Tuning a minibinder against a bacterial exonuclease

The target is a bacterial exonuclease, an enzyme that trims nucleotides from the ends of nucleic acid strands.

Target sequence: MKMSYFHTLLAEVCTGVAPEVNAKALAWGKQYENDARTLFEFTSGVNVTESPIIYRDESMRTACSPDGLCSDGNGLELKCPFTSRDFMKFRLGGFEAIKSAYMAQVQYSMWATRKDAWYFANYDPRMKREGLHYVVVERDERYMANFDEMVPEFIEKMDEALAEIGFVFGEQWR

The site is a broad surface of helices, loops and short strands, mixing greasy patches with charged side chains. The binder has 75 residues, arranged as a leading loop and three helices.

Starting binder: DPVIVEDEDDDSPFSSKRIREIKRKAFVLLDEVEESGDDESLEKLRKYVRQVAKEFGGSPVLMEVLFLFYFAANQ

Predicted complex (target, then binder):
């Protein structure tokens, strides 16, 4: 799976059909991002600043780009679900309803920044009341241990695969 | 200790703005995969990730999505 994943990724080239992205969902998130941040600040009582890219260490091999950095030291992950159904699933289920991919994203952000907690917030402007809901996600050391093991392995496998086709770490654009 | 790199400009391929756009597109596609689970949605996500990897040479700044997809596949 691991090396096969990279070889599949690299070998299934380049027949050149641009990926189809749900343009409405993309536009929705972008359209409401600022409103969501403002309502999050009001609701939570913390201030949010825009985040630069944060690299885990001086090797600059791993990084994240948080949606914001909060005045209490936490990071922020902010979603504007395209459907009100998805918003309500999180609103009603809370922490337990966070999709596994989003939980991994939030934990990875804490791994990369070495922070202990992260806000996970959803905003839906269509809601008549309570259109902003958030939980605090605490650093989970089981995720951290997994990332400590898996990230270096992933980097090695990716470097090996890229070297086979002539790419070298540090070449960021072609 | 974490290292912070200030944006060079808005047009830089490594600006935080550009990176967030790439992440947003990737997670829209990932959301479709999680909701439908069909081969079409998965293939769209793979194509986008391959495009990003090809255009940016496997940049470690963009590896968040690549690694997280890899992580999910190994659970």
């Amino acid at each position: 799976m691991k090396m096969s994943y990279f070889h599949t990724l690299l070998a299934e080239v380049c027949t050149g059909v641009a990926p189809e992205v749900n343009a409405k969902a993309l536009a929705w998130g972008k359209q409401y991002e600022n409103d969501a941040r403002t309502l999050f600040e009001f609701t939570s009582g913390v201030n949010v600043t825009e985040s630069p890219i944060i690299y885990r260490d001086e090797s600059m091999r791993t990084a994240c780009s948080p949606d914001g950095l909060c005045s209490d030291g936490n990071g922020l992950e902010l979603k504007c679900p395209f459907t009100s159904r998805d918003f309500m699933k999180f609103r009603l289920g809370g922490f337990e309803a966070i999709k596994s991919a989003y939980m991994a994203q939030v934990q990875y952000s804490m791994w990369a920044t070495r922070k202990d907690a992260w806000y996970f917030a959803n905003y839906d402007p269509r809601m008549k009341r309570e259109g902003l809901h958030y939980v605090v996600v605490e650093r989970d050391e089981r995720y951290m241990a997994n990332f400590d093991e898996m990230v270096p392995e992933f980097i090695e496998k990716m470097d090996e695969a890229l070297a086979e086709i002539g790419f070298v770490f540090g070449e960021q654009w072609r | 200790d974490p290292v912070i790199v200030e944006d060079e400009d808005d047009d830089s391929p490594f600006s935080s703005k550009r990176i967030r756009e790439i992440k947003r597109k990737a997670f829209v596609l990932l959301d479709e995969v999680e909701e439908s689970g069909d081969d079409e949605s998965l293939e769209k996500l793979r194509k986008y990730v391959r495009q990003v990897a090809k255009e940016f040479g496997g940049s470690p700044v963009l590896m968040e999505v690549l690694f997280l997809f890899y992580f999910a596949a190994n659970q």

All structures and binding effects here come from computation, not measurement. Each trial makes swaps in the binder and compares the result with the baseline, the best design so far.

Trial 1. Judged against the baseline, the D1M/V3L/E6M variant's predicted hold is neither firmer nor looser. In the leading loop, V3 makes a backbone hydrogen bond with target Y55. L3 gives that up and rests against target I54, while M6 gains a backbone bond to target I53. M1 stays marginal. The loop seems to trade one grip for another, and the baseline stands.

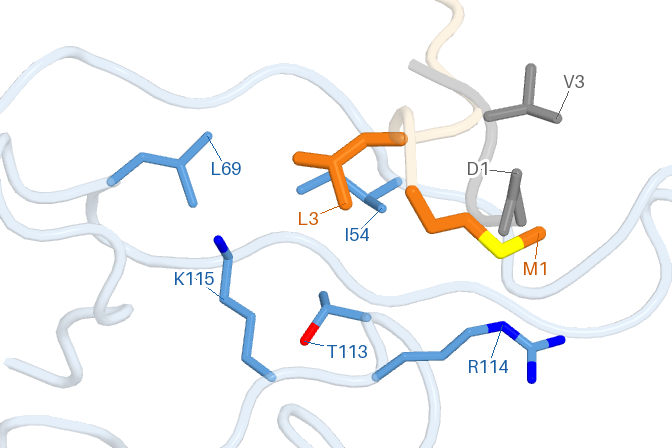
V3L and D1M near target I54, T113 and R114, with the old binder overlaid on the new pose, old side chains gray, new ones orange and target residues blue. Dashes in these pictures mark polar contacts in a single prediction; only those that persist from model to model count as bonds in the text.

Trial 2. The F14W/M63A/F69Y variant is predicted to bind less avidly than the baseline. It has no reliable modelled position, so only the old contacts offer clues. On helix 3, M63 lies against target F154, I155 and M158, and alanine would probably leave a hollow there. Tryptophan might also crowd F14's spot beside target Q172 and W173.

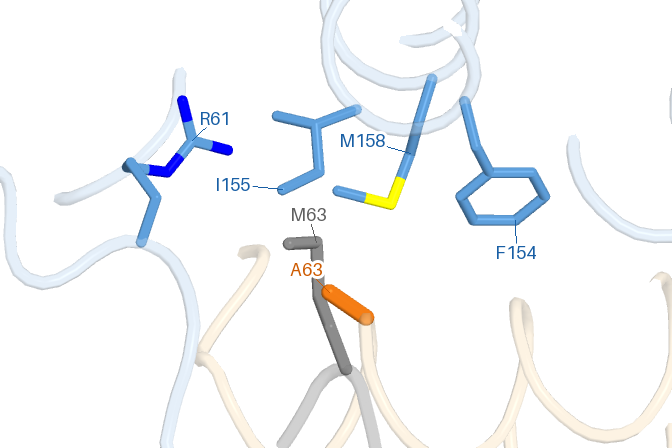
M63A beside target R61, F154, I155 and M158.

Trial 3. For P2V/E35D/R46L, the computed verdict is an improved binder. V2 keeps proline's contacts with target T113 and R114 and adds I54 and R56. On helix 2, L46 meets target Y5, where arginine had no lasting partner. D35 shifts a salt bridge from target R85 to K99. Extra nonpolar contact may explain the gain, and all three swaps enter the baseline.

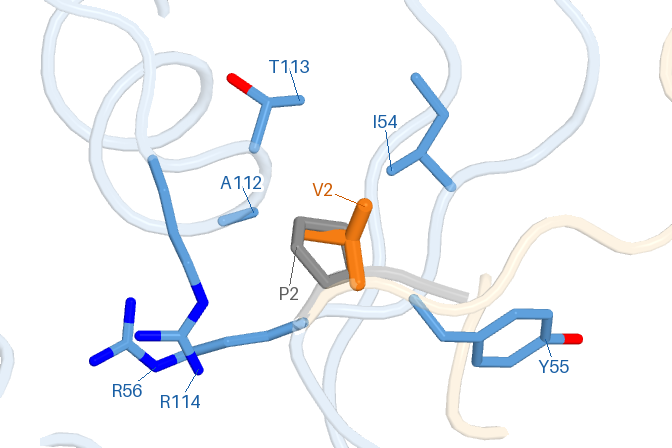
P2V among target I54, R56, T113 and R114.

Trial 4. Once Y48E/A73P/N74Q is introduced, the design becomes a weaker binder in the prediction. Its placement is uncertain. Y48 and A73 only graze the target in the baseline, while N74 touches target M150. Proline lacks the backbone hydrogen a helix needs, so P73 may fray the end of helix 3.

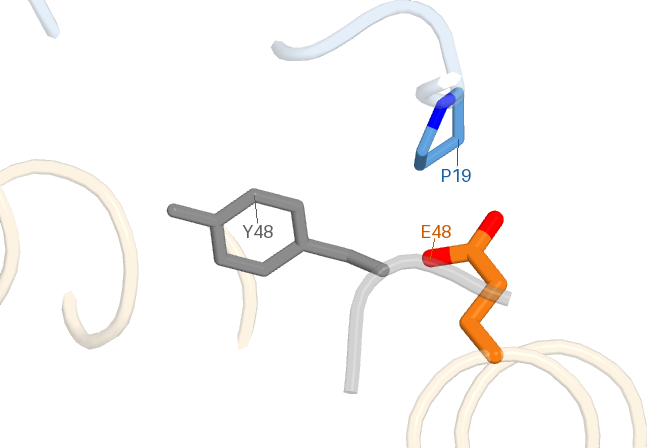
Y48E near target P19, with the variant overlaid on the earlier design's pose.

Trial 5. With A53I/P60D/F71Y, the predicted call is no difference. I53 reaches target L10 and V13. D60 forms a salt bridge with target R61 but loses proline's contact with M60, and Y71 keeps the same neighbors as phenylalanine. The new contacts bring no net benefit, so the baseline stays.

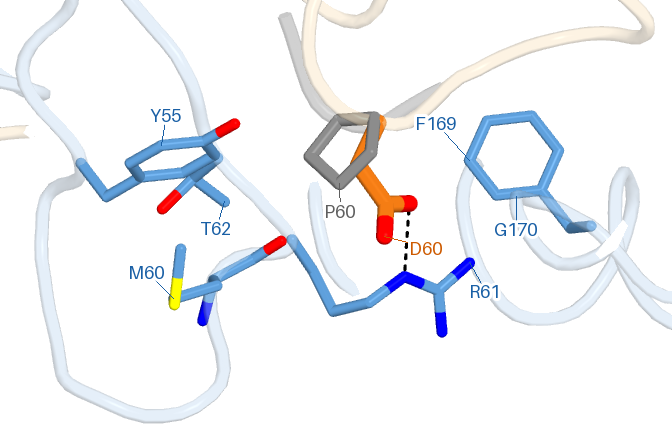
P60D beside target Y55, M60, R61 and F169.

Trial 6. Against the target, the F56L/S59A/Y70W form is expected to perform worse than the baseline. No dependable complex emerges. Y70 had leaned on target M150, F154 and K157 and hydrogen-bonded to E153, an arrangement that bulkier tryptophan may not reproduce. F56L also removes an aromatic partner for target W173.

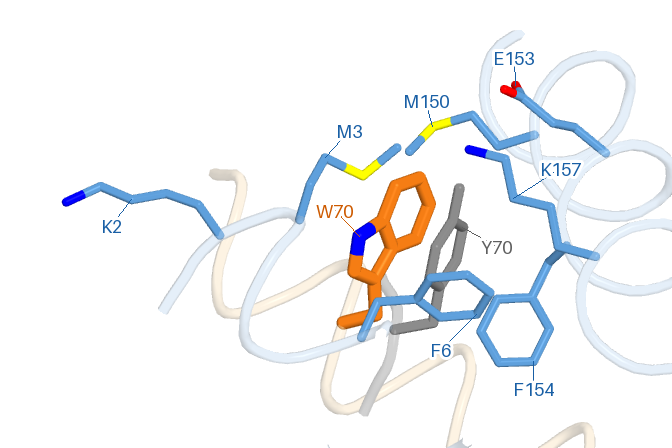
Y70W among target M150, E153, F154 and K157.

Trial 7. Compared with the baseline, the E64I/L68I/A73L variant's predicted hold is far looser. Where it sits is unclear. E64 had touched target Y108 and hydrogen-bonded to the backbone of target S65, a bond isoleucine's side chain cannot make. L68 had nestled against target A104, Q105 and Y108, where isoleucine's earlier branch may fit poorly.

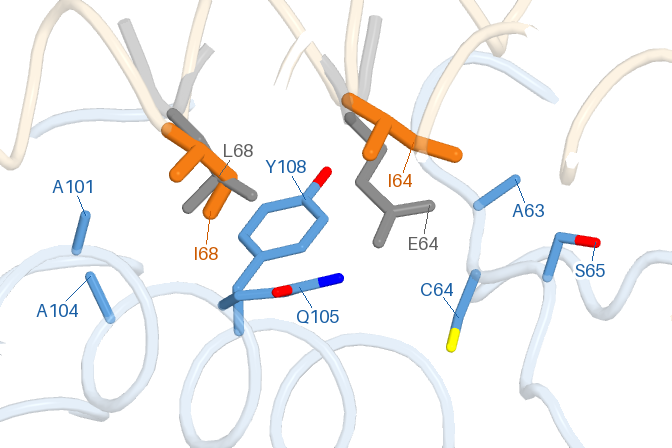
E64I and L68I near target S65, A104, Q105 and Y108.

Trial 8. The E55A/F67W/N74H variant is predicted to bind far less avidly than the baseline. It too lacks a trustworthy placement. F67 normally fills a hydrophobic pocket lined by target Y108, F147, M150, V151 and F154. An oversized tryptophan is a plausible culprit, though the other swaps may contribute.

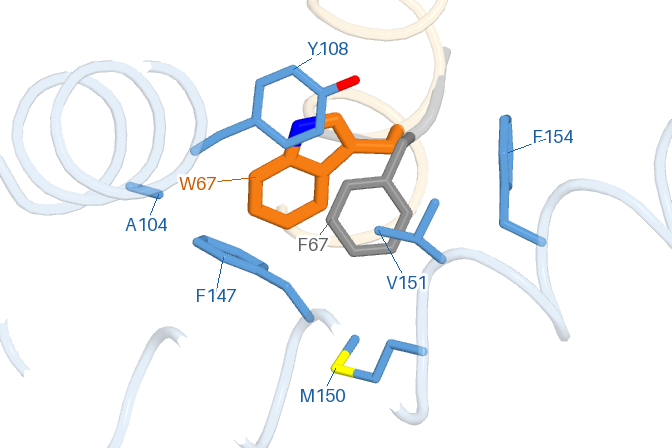
F67W with target Y108, F147, M150, V151 and F154.

Trial 9. The modelled verdict on R20K/F69Y/A72L is an improved binder. Two previously idle helix 3 positions now engage: Y69 meets target M1 and F6, and L72 covers target S100 and A101. On helix 1, K20 moves a salt bridge from target E50 to E33, though it nears the like charge of target R37. All three carry forward. F69Y also appeared in trial 2, suggesting that its companions caused that loss.

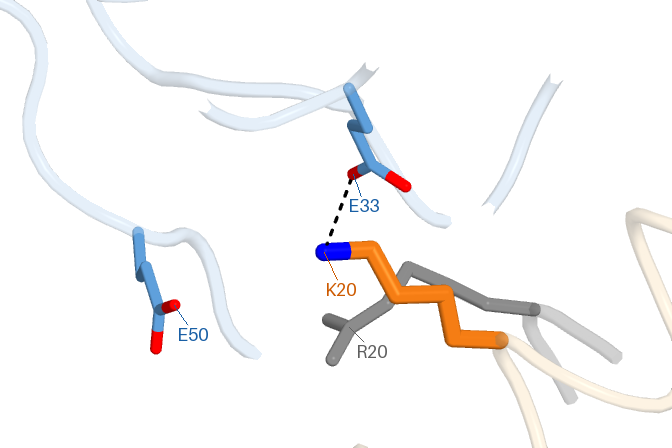
R20K with target E33 and E50.

Trial 10. With V2P/K20I/P60V in place, the design becomes a weaker binder by prediction. Restoring P2 forfeits target I54 and R56. I20 cannot form lysine's salt bridge, and V60 keeps target Y55 and A63 but lets go of I53 and W173. Any of these losses could matter.

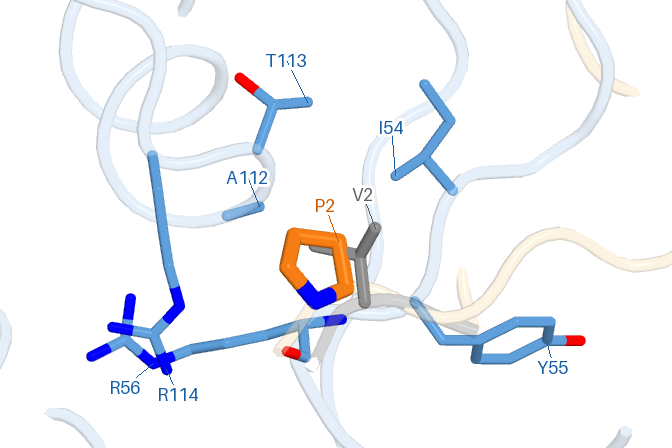
V2P near target I54, R56, T113 and R114.

Trial 11. V28L/K44R/M63L gets a computed call of better. V28 only brushed the target, whereas the longer L28 reaches from helix 1 to target A25 and L26. L63 retains methionine's hydrophobic partners and adds target R61, while R44 touches target P19 just as lysine did. Fuller packing probably helps, and this becomes the baseline.

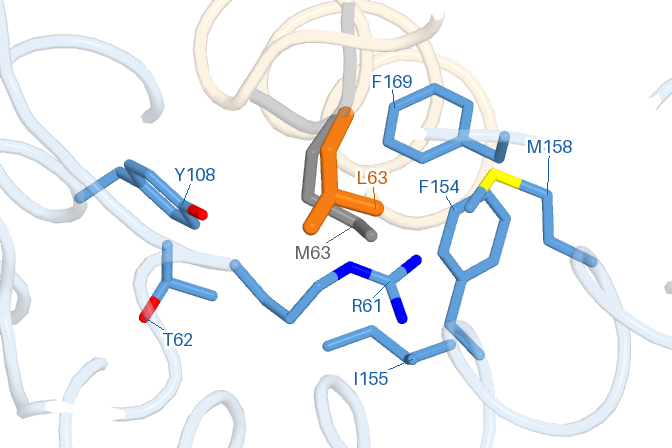
M63L among target R61, F154, I155, M158 and F169.

Trial 12. The K47S/A53L/L63I form is expected to outperform the baseline against the target. L53 settles against the rings of target F167 and F169, where alanine made only glancing contact with F167. S47 keeps target P19 but drops V13, and I63 drops target F154 while keeping its other partners. L53 is the likeliest contributor, although it is not tested alone. All three are kept.

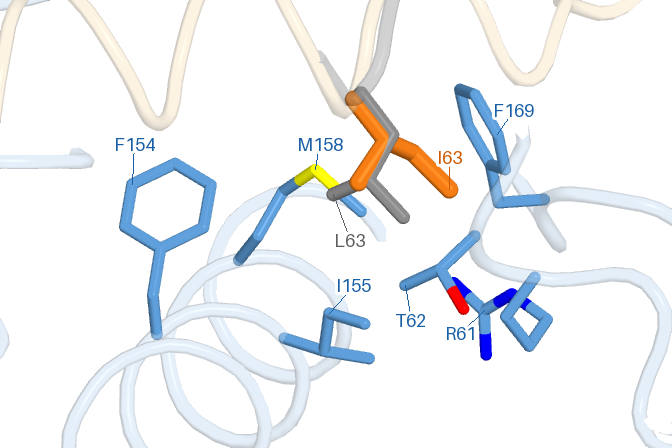
L63I beside target R61, F154, I155, M158 and F169.

Trial 13. Next to the baseline, the D31N/Y48W/E64N variant's predicted hold is far looser. N31 still touches target Y102 but loses aspartate's hydrogen bond to it and the salt bridge with target K99. W48 slips off target P19, and N64 stays against target Y108. Removing a well-paired charge may be part of the cost.

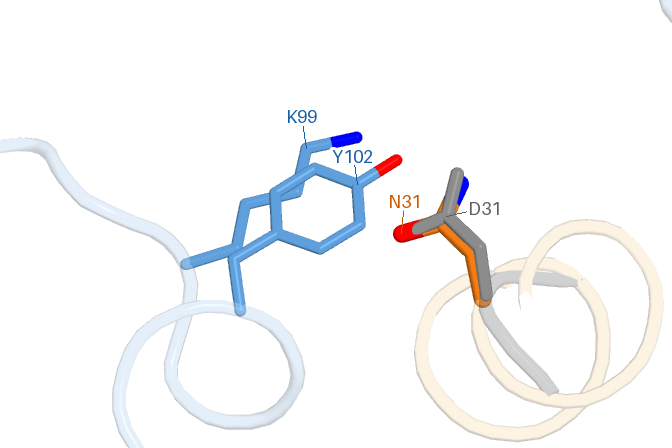
D31N with target K99 and Y102.

Trial 14. The I19M/S59A/P60A variant is expected to bind far less avidly than the baseline. M19 keeps isoleucine's contact with target I53, and position 59 remains peripheral. A60 holds target Y55 and picks up T62 but loses I53, A63 and W173. Proline's ring may suit the start of helix 3, yet aspartate was tolerated in trial 5, so proline does not seem indispensable.

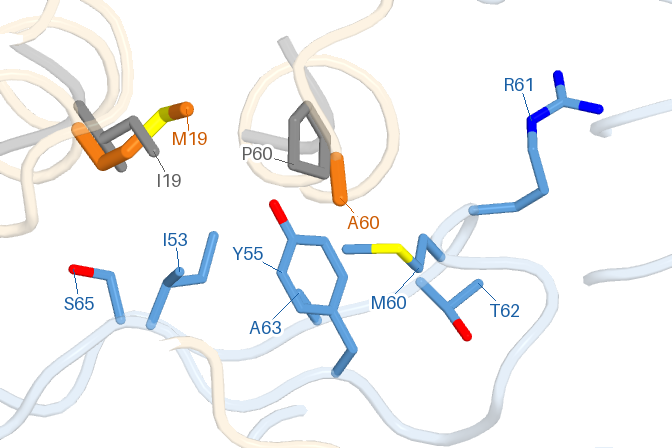
P60A and I19M near target I53, Y55, T62 and A63.

Trial 15. For L29F/L66Y/F67Y, the predicted verdict is a badly impaired binder. F29 adds target P19 and E20, and Y66 hydrogen-bonds to the backbone of target Y5. Y67 bonds to target N146 but leaves Y108, while binder L46 and L53 lose target L9 and F169, respectively. The contacts don't readily explain so large a drop, but the bigger side chains may unsettle a snug fit.

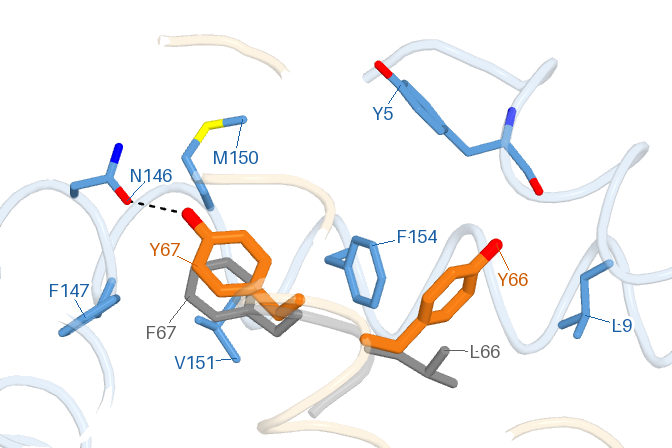
F67Y and L66Y near target Y5, N146, F147 and F154.

The best design is the one from trial 12. It is predicted to bind far better than the start, with a confidently modelled interface, and carries P2V/R20K/V28L/E35D/K44R/R46L/K47S/A53L/M63I/F69Y/A72L.

Final binder: DVVIVEDEDDDSPFSSKRIKEIKRKAFLLLDEVEDSGDDESLERLLSYVRQVLKEFGGSPVLIEVLFLYYFLANQ

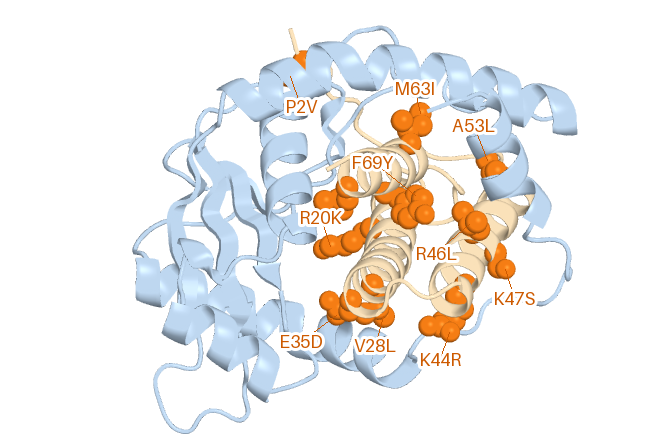
The final complex, with the target pale blue, the binder pale orange and side chains that differ from the start as orange spheres.

So what does this target want? Because the swaps come in groups, single-position lessons are inferences. The predictions favor a closely fitted hydrophobic face on helix 3: isoleucine or leucine at 63, phenylalanine at 67, leucine at 68 and aromatic rings at 70 and 71, facing the target surface around Y108, F147, M150, F154 and M158. Around that core, they favor filling unused space with V2, L28, L46, L53, Y69 and L72. P60 fits well against target Y55, and the binder's K20, D31 and D35 supply charges that pair with target acids and K99.

The predictions disfavor designs that enlarge or add a hydroxyl to F67, shrink position 63 to alanine, put valine or alanine at 60, or neutralize D31 or E64. Added bulk looks most useful where a small side chain falls short of the target, and riskiest where the fit is already close.